A nanobody against a RelE/ParE family toxin

The surface this nanobody covers has two main parts: a helix face, where charged side chains give way to small and hydrophobic ones, and a strand near the N-terminus whose edge offers backbone hydrogen bonds. It belongs to a type II toxin-antitoxin system RelE/ParE family toxin from Pseudomonadota. Every structure here, and every gain, loss or tie, is a computed estimate rather than a measurement.

Target sequence: MPNLTFTERAQADMLQAWLYIADENLAAADGVLAAIERDAGALLLQPLMGRTRPELGRLVRSWPTSTPYILYYVSEKAGITVLRVLHHARDVRLASFDQ

Starting nanobody: QVQLQESGGGLVQAGGSLRLSCAASGNIFSILAMGWYRQAPGKERELVAGIYSGGSTDYADSVKGRFTISRDNAKNTVYLQMNSLKPEDTAVYYCAVAAREYSSRFEYNLYWGQGTQVTVSS

Here is the predicted structure of the unmutated complex.
């Protein structure tokens, strides 16, 4: 079982981020995906570095990337699950953080 | 399967230096990050240093200025140069590699070395 996975919703979030940026700048869109992957590596090395976000759900943490996007994840004994990848300006109270 | 081979540990006097190496081999599509952890008796394992695919690095506060992480991408090898060693640095040091074995960008693994003992005598 992988130590870090993206939920189907998080995968859709990444594709939507890419599509939004690629309409204007394809290289920047690819750069966002690369930056998110780089931060997935950082989370694998230090799963608990993200800020706790109990208002979004039990065990939910947030990790700002070097892009405008924030990773929302849980870290448990079985591994890390990235639940959402959302733009920092988005009102997260309106988003679902279900696994 | 990914395999990690650590080397370079041992016994050294306080103030001395050691260089750890860790080579990754096997079925690797992409390495995202490499790092060194340590675990002293009775303590939790902690990240000492990490290096990421873009070349950026991160260090535990207790080792900043004394330890340097580096990597050789051609050899999939990470190094930890440990200078000005203190008795508090005594621990088993573990190499770790964050990687994916597949072209999919949505599943990643953390692989661990067997550990190498570093002992710093006062």
């Amino acid at each position: 079982m992988p130590n870090l996975t993206f939920t189907e919703r998080a995968q859709a979030d990444m594709l939507q981020a890419w599509l939004y940026i690629a309409d204007e700048n394809l290289a920047a869109a690819d750069g966002v995906l690369a930056a998110i992957e780089r931060d997935a590596g950082a989370l694998l090395l230090q799963p608990l570095m993200g800020r706790t976000r109990p208002e979004l759900g039990r065990l939910v943490r947030s990790w700002p990337t070097s892009t405008p996007y924030i990773l929302y994840y849980v870290s448990e004994k079985a591994g890390i699950t990235v639940l959402r990848v959302l733009h920092h300006a988005r009102d997260v109270r309106l988003a679902s953080f279900d696994q | 399967q990914v395999q990690l081979q650590e080397s370079g540990g041992g016994l050294v006097q306080a103030g001395g230096s050691l260089r750890l190496s860790c080579a990754a081999s096997g079925n690797i599509f992409s390495i995202l990050a490499m790092g060194w952890y340590r675990q002293a008796p009775g303590k939790e394992r902690e990240l000492v240093a990490g290096i990421y695919s873009g070349g950026s690095t991160d260090y535990a506060d207790s080792v900043k200025g004394r330890f340097t992480i580096s990597r050789d991408n051609a050899k999939n090898t990470v190094y930890l140069q440990m200078n000005s060693l203190k008795p508090e640095d005594t621990a088993v040091y573990y190499c770790a590699v964050a990687a994916r074995e597949y072209s999919s960008r949505f599943e990643y693994n953390l692989y661990w070395g067997q550990g190498t003992q570093v002992t710093v005598s006062s």

Numbering runs sequentially along each chain, without an antibody scheme. At the start, CDR1 and CDR2 rest on the target's helix between E37 and L45, while CDR3 pairs with its strand from N3 to F6 and reaches across to E37. All replacements are in the binder, and each design is built on, and compared with, the running best.

The first design, A33->G + Y52->F + F106->L, is far inferior by the score. In the starting nanobody, A33 in CDR1 touches the target's G41 and L45, Y52 in CDR2 lies against its R38, A42 and L45, and F106 in CDR3 meets its F6, Q11 and M14. The replacements remove a methyl group, a hydroxyl and an aromatic ring, and no reliable pose remains. With three changes at once, none can be singled out.

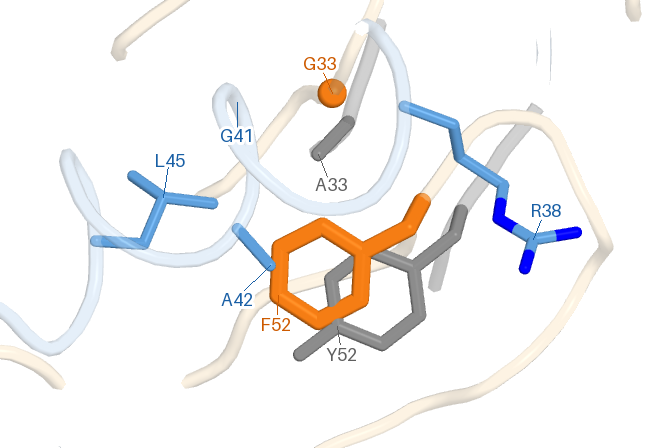
Y52->F and A33->G near the target's R38, G41, A42 and L45, with old side chains gray, new ones orange and target residues blue. Each close-up shows one of several predicted models, with close polar atoms joined by dashes; the text goes by what most predictions agree on, which may be fewer bonds.

L32->N is superior by the score and becomes the running best. This CDR1 leucine rests on the target's E37, A40 and G41. Asparagine keeps the G41 contact and hydrogen bonds to the backbone of E37, while the binder's A33 shifts from G41 to A42 and its Y108 from E37 to G41. The new bond may help, though these rearrangements could also contribute.

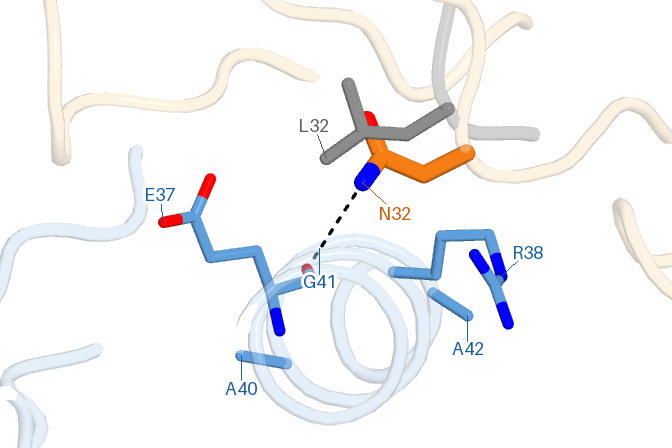
L32->N beside the target's E37, A40 and G41.

With F106->Q, the score falls far below that of the running best. The phenylalanine packs against the target's F6 and Q11 and shares a backbone hydrogen bond with F6. Glutamine could in principle make the same backbone bond, yet the complex cannot be placed with confidence, which suggests that the ring itself matters.

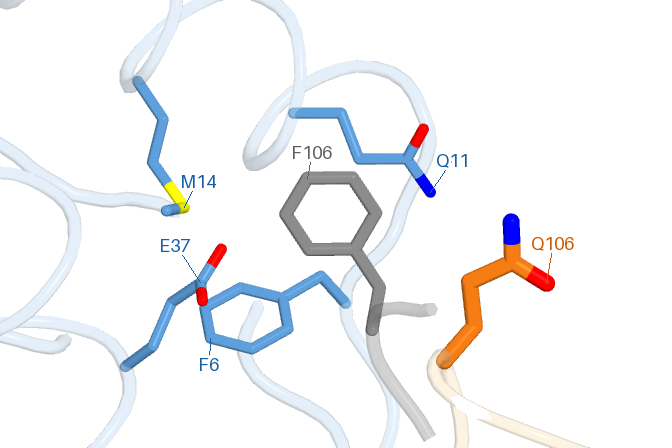
F106->Q near the target's F6, Q11 and M14.

F106->L, now on its own, is also far inferior by the score. Leucine keeps the position hydrophobic, but no dependable pose replaces the old contacts with the target's F6 and Q11. Taken together, glutamine and leucine suggest that this spot calls for a broad, flat aromatic surface.

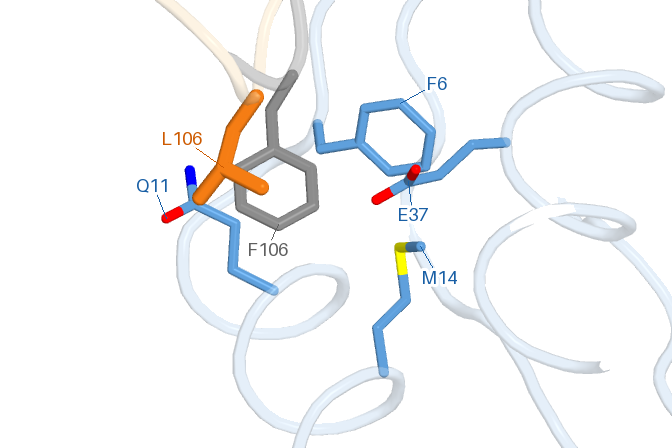
F106->L near the target's F6, Q11 and M14.

The score rates N32->I superior, and isoleucine is carried forward. It gives up the hydrogen bond to the target's E37 backbone and packs against E37, A40 and G41. The binder's A33 and Y52 gain contact with G41 and its Y108 with E37, while Y52 and S53 lose hydrogen bonds to the target's Q46 and R38. Hydrophobicity alone cannot be the reason, since leucine touches the same three residues and ranks below asparagine. Isoleucine's branching close to the backbone may simply fit the helix better.

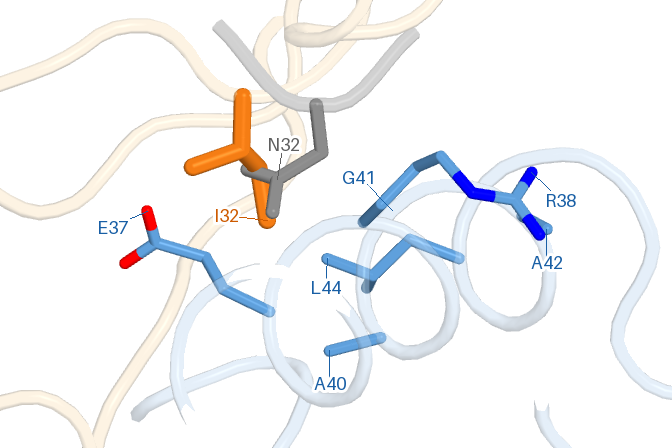
N32->I against the target's E37, A40 and G41.

Next comes A33->V, which is inferior by a wide margin. Alanine sits against the target's G41 and L45, and with valine there is no trustworthy pose. Because glycine has no side chain, the helix can approach very closely here, probably leaving no room for two more methyl groups.

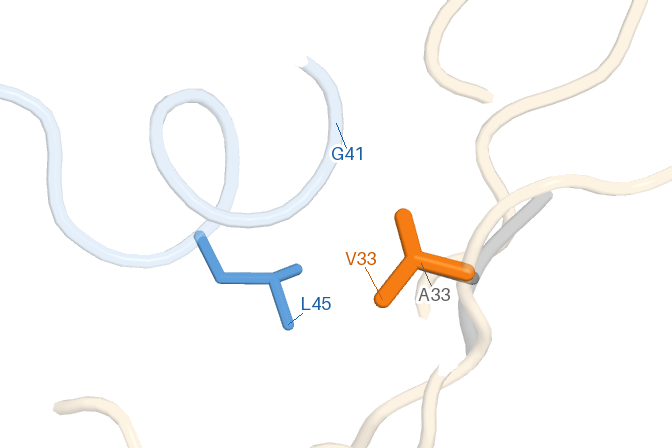
A33->V facing the target's G41 and L45.

G54->D gives a superior score and joins the running best. This CDR2 glycine has no lasting contact with the target, whereas aspartate lies against the target's R38 and forms a salt bridge with it. The binder's S56 also gains a hydrogen bond to R38, although its D58 loses one to Q46. The likely benefit is an opposite charge placed within reach of the arginine.

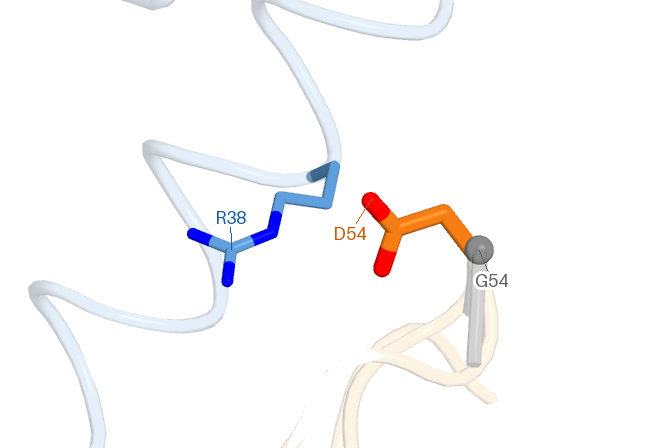
G54->D next to the target's R38.

By the score, Y52->W is much inferior. Tyrosine spans the target's R38, A42 and L45, but tryptophan yields no convincing pose. Both are aromatic, so the larger double ring probably fits this stretch of helix poorly.

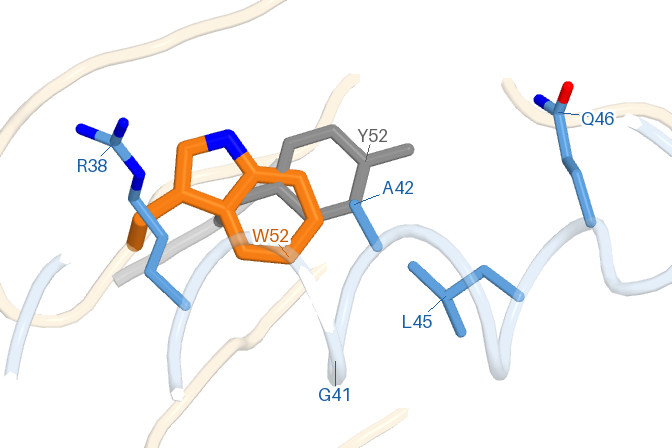
Y52->W near the target's R38, A42 and L45.

L110->D likewise proves far inferior by the score. This CDR3 leucine touches the target's N3 and L44, and its backbone hydrogen bonds to N3. Aspartate leaves the binding mode unresolved, plausibly because a charge beside L44 would shed water without finding a partner.

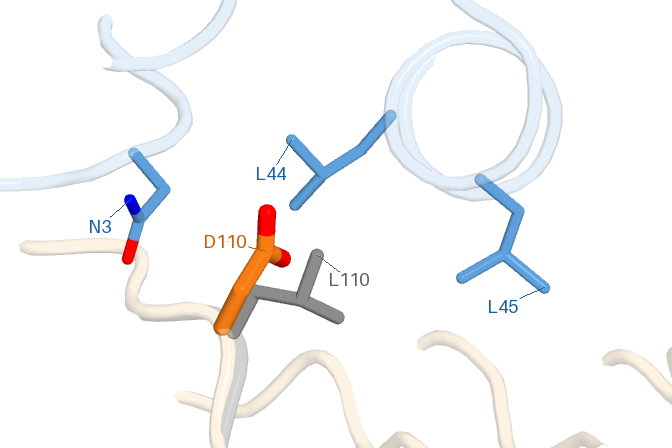
L110->D laid onto the earlier design's pose, near the target's N3, L44 and L45.

For Y108->R the score is again far inferior. This CDR3 tyrosine rests on the target's L4 and makes backbone hydrogen bonds with N3 and L4. Arginine keeps the L4 contacts, touches F6 and forms a salt bridge with E37, but loses the backbone bond to N3. Its neighbours shift too: the binder's R105 loses its own bridge to E37, and L110 bonds to the target's P2 instead of N3. One salt bridge thus appears to displace another while disturbing the strand pairing.

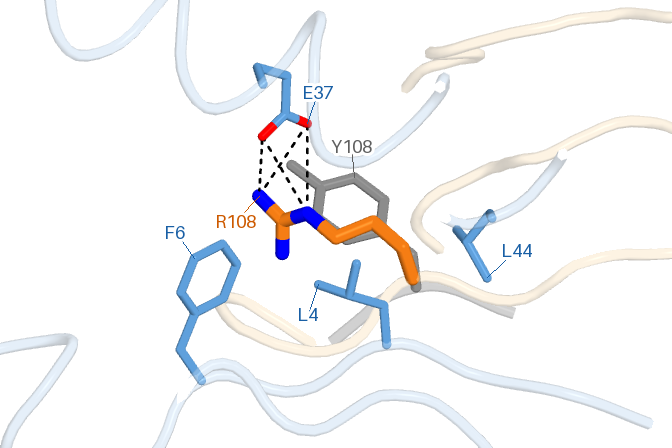
Y108->R among the target's L4, F6, E37 and L44.

A33->D falls well short of the running best by the score. Alanine's contacts with the target's G41 and L45 give way to no reliable pose. Like valine, aspartate is probably too large for this gap, and it also brings a charge to a nonpolar patch.

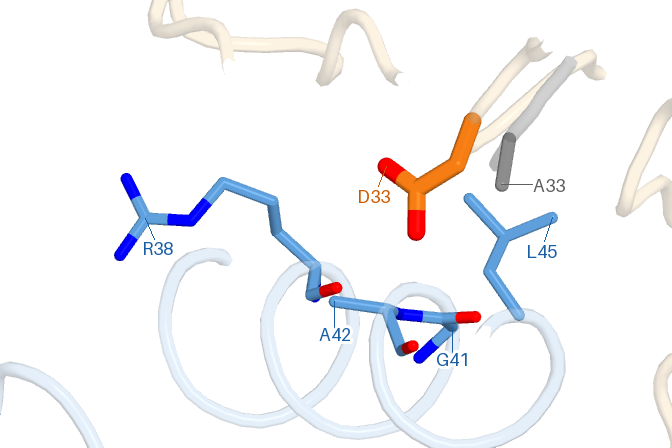
A33->D facing the target's G41, A42 and L45.

The score places Y52->L far below the running best. Leucine still reaches the target's R38 and A42 but loses L45. The binder's S56 also loses its hydrogen bond to R38, and D58 regains one to Q46. With both a smaller and a larger side chain faring badly, tyrosine's particular reach and shape seem to suit this site.

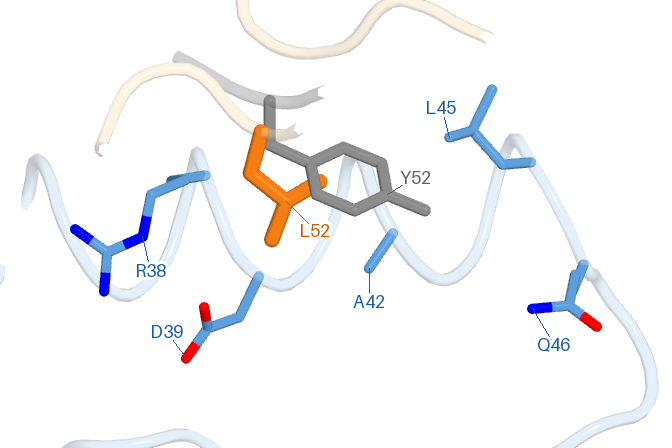
Y52->L near the target's R38, A42 and L45.

Y52->R + D54->Y + S56->D is greatly inferior by the score. All three original residues contact the target's R38, through packing, a salt bridge and a hydrogen bond respectively, and the variant has no dependable pose. Removing the bridge and placing a positive charge near R38 could each be costly, but their effects cannot be separated.

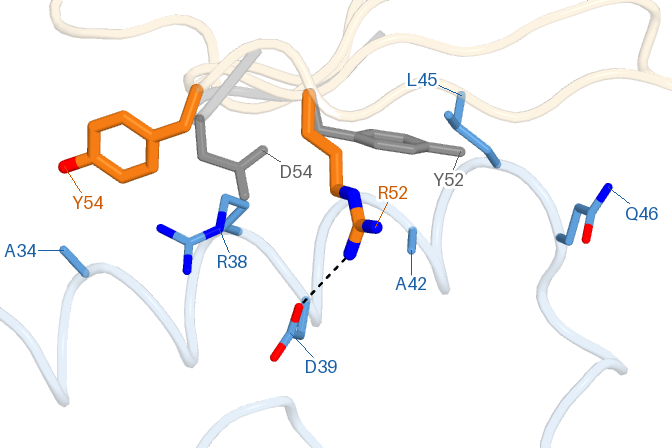
Y52->R and D54->Y around the target's R38, A42 and L45.

S56->T + D58->V + F106->L also scores as far inferior. Beforehand, S56 hydrogen bonds to the target's R38, D58 only grazes its Q46, and F106 lies against its F6, Q11 and M14. Afterwards the pose is uncertain. F106->L causes a large drop by itself, so this design says little about the two CDR2 replacements.

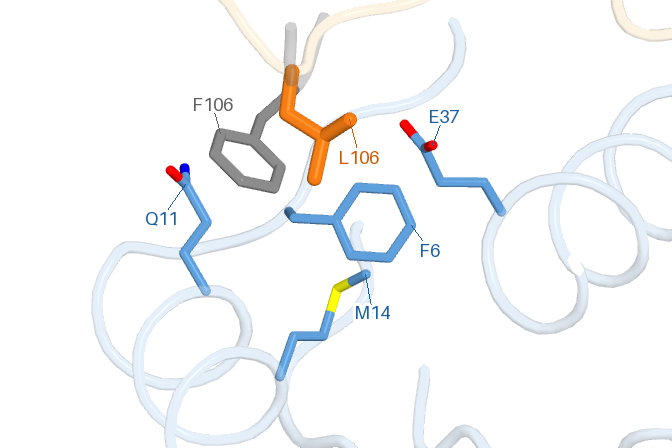
F106->L shown with the target's F6, Q11 and M14.

The combination D54->S + S56->T + R105->K is far inferior by the score. It alters both polar partners of the target's R38, along with a CDR3 arginine that forms a salt bridge with E37, and no credible pose results. Serine lacks aspartate's charge and lysine has fewer hydrogen bond donors than arginine, so mild-looking changes may add up, though none is isolated here.

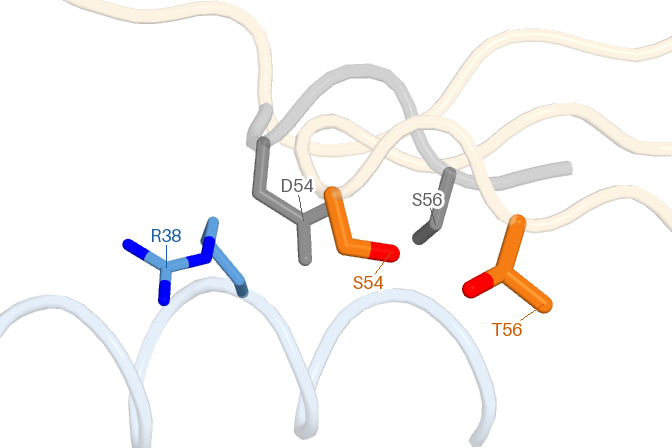
D54->S and S56->T beside the target's R38.

A98->Y leaves the design much inferior by the score. This CDR3 alanine just brushes the target's L44, and tyrosine gives no settled pose. A light contact need not mean spare room, and the ring probably crowds the interface or the base of the loop.

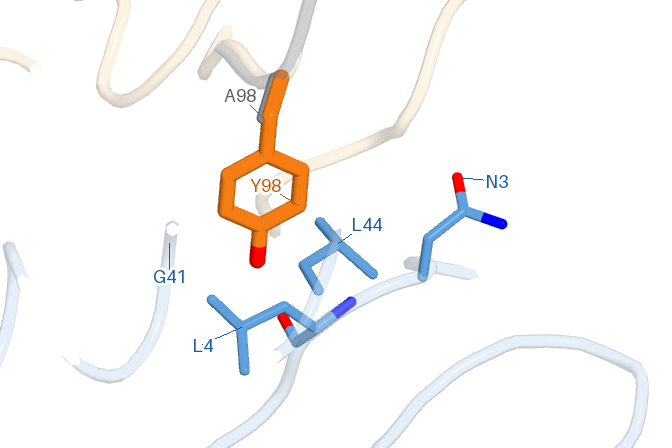
A98->Y laid onto the earlier design's pose, near the target's N3, L4, G41 and L44.

E101->R + E107->Y + N109->H, all in CDR3, is superior by the score and is kept. Position 101 has no persistent target contact before or after. Y107 retains glutamate's contact with the target's P2 and adds T5, while H109 packs against M1 and P2, which asparagine hardly reaches. The binder's R105 also gains contact with the target's L33. The two rings may cover the N-terminal segment better, but no single replacement can be credited.

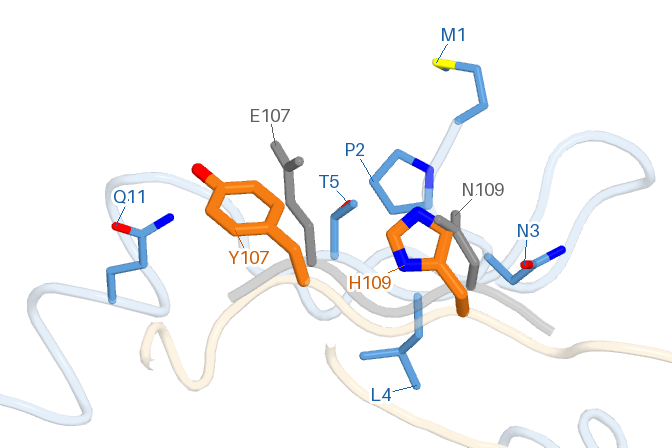
E107->Y and N109->H along the target's M1, P2, N3 and T5.

This design is the best overall, far superior to the start by the score and with a confidently predicted interface. It carries L32->I + G54->D + E101->R + E107->Y + N109->H.

Final nanobody: QVQLQESGGGLVQAGGSLRLSCAASGNIFSIIAMGWYRQAPGKERELVAGIYSDGSTDYADSVKGRFTISRDNAKNTVYLQMNSLKPEDTAVYYCAVAARRYSSRFYYHLYWGQGTQVTVSS

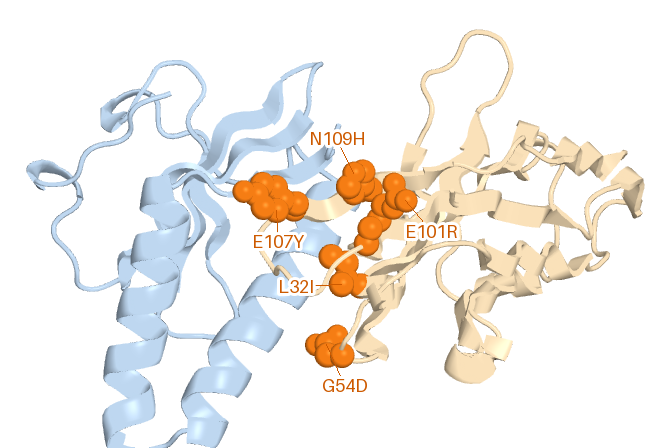
The whole final complex, with the target pale blue, the binder pale orange and side chains that differ from the start as orange spheres.

On the target's helix, the predictions favor a close fit around G41 and L45, with isoleucine at binder position 32, alanine at 33 and tyrosine at 52. They also favor an aspartate at 54, opposite the target's R38. The binder's R100 and R105 pair with the target's E37 and its framework Y37 meets L45, although none of these is tested alone.

Along the target's strand, the predictions favor intact backbone pairing, with phenylalanine at binder position 106, tyrosine at 108 and leucine at 110. Rings at 107 and 109 are favored as part of a group with arginine at 101. The changes to avoid, by these estimates, are extra bulk at 33 and 98, a poorly matched shape at 52, loss of the ring at 106, and charge at 33, 108 or 110.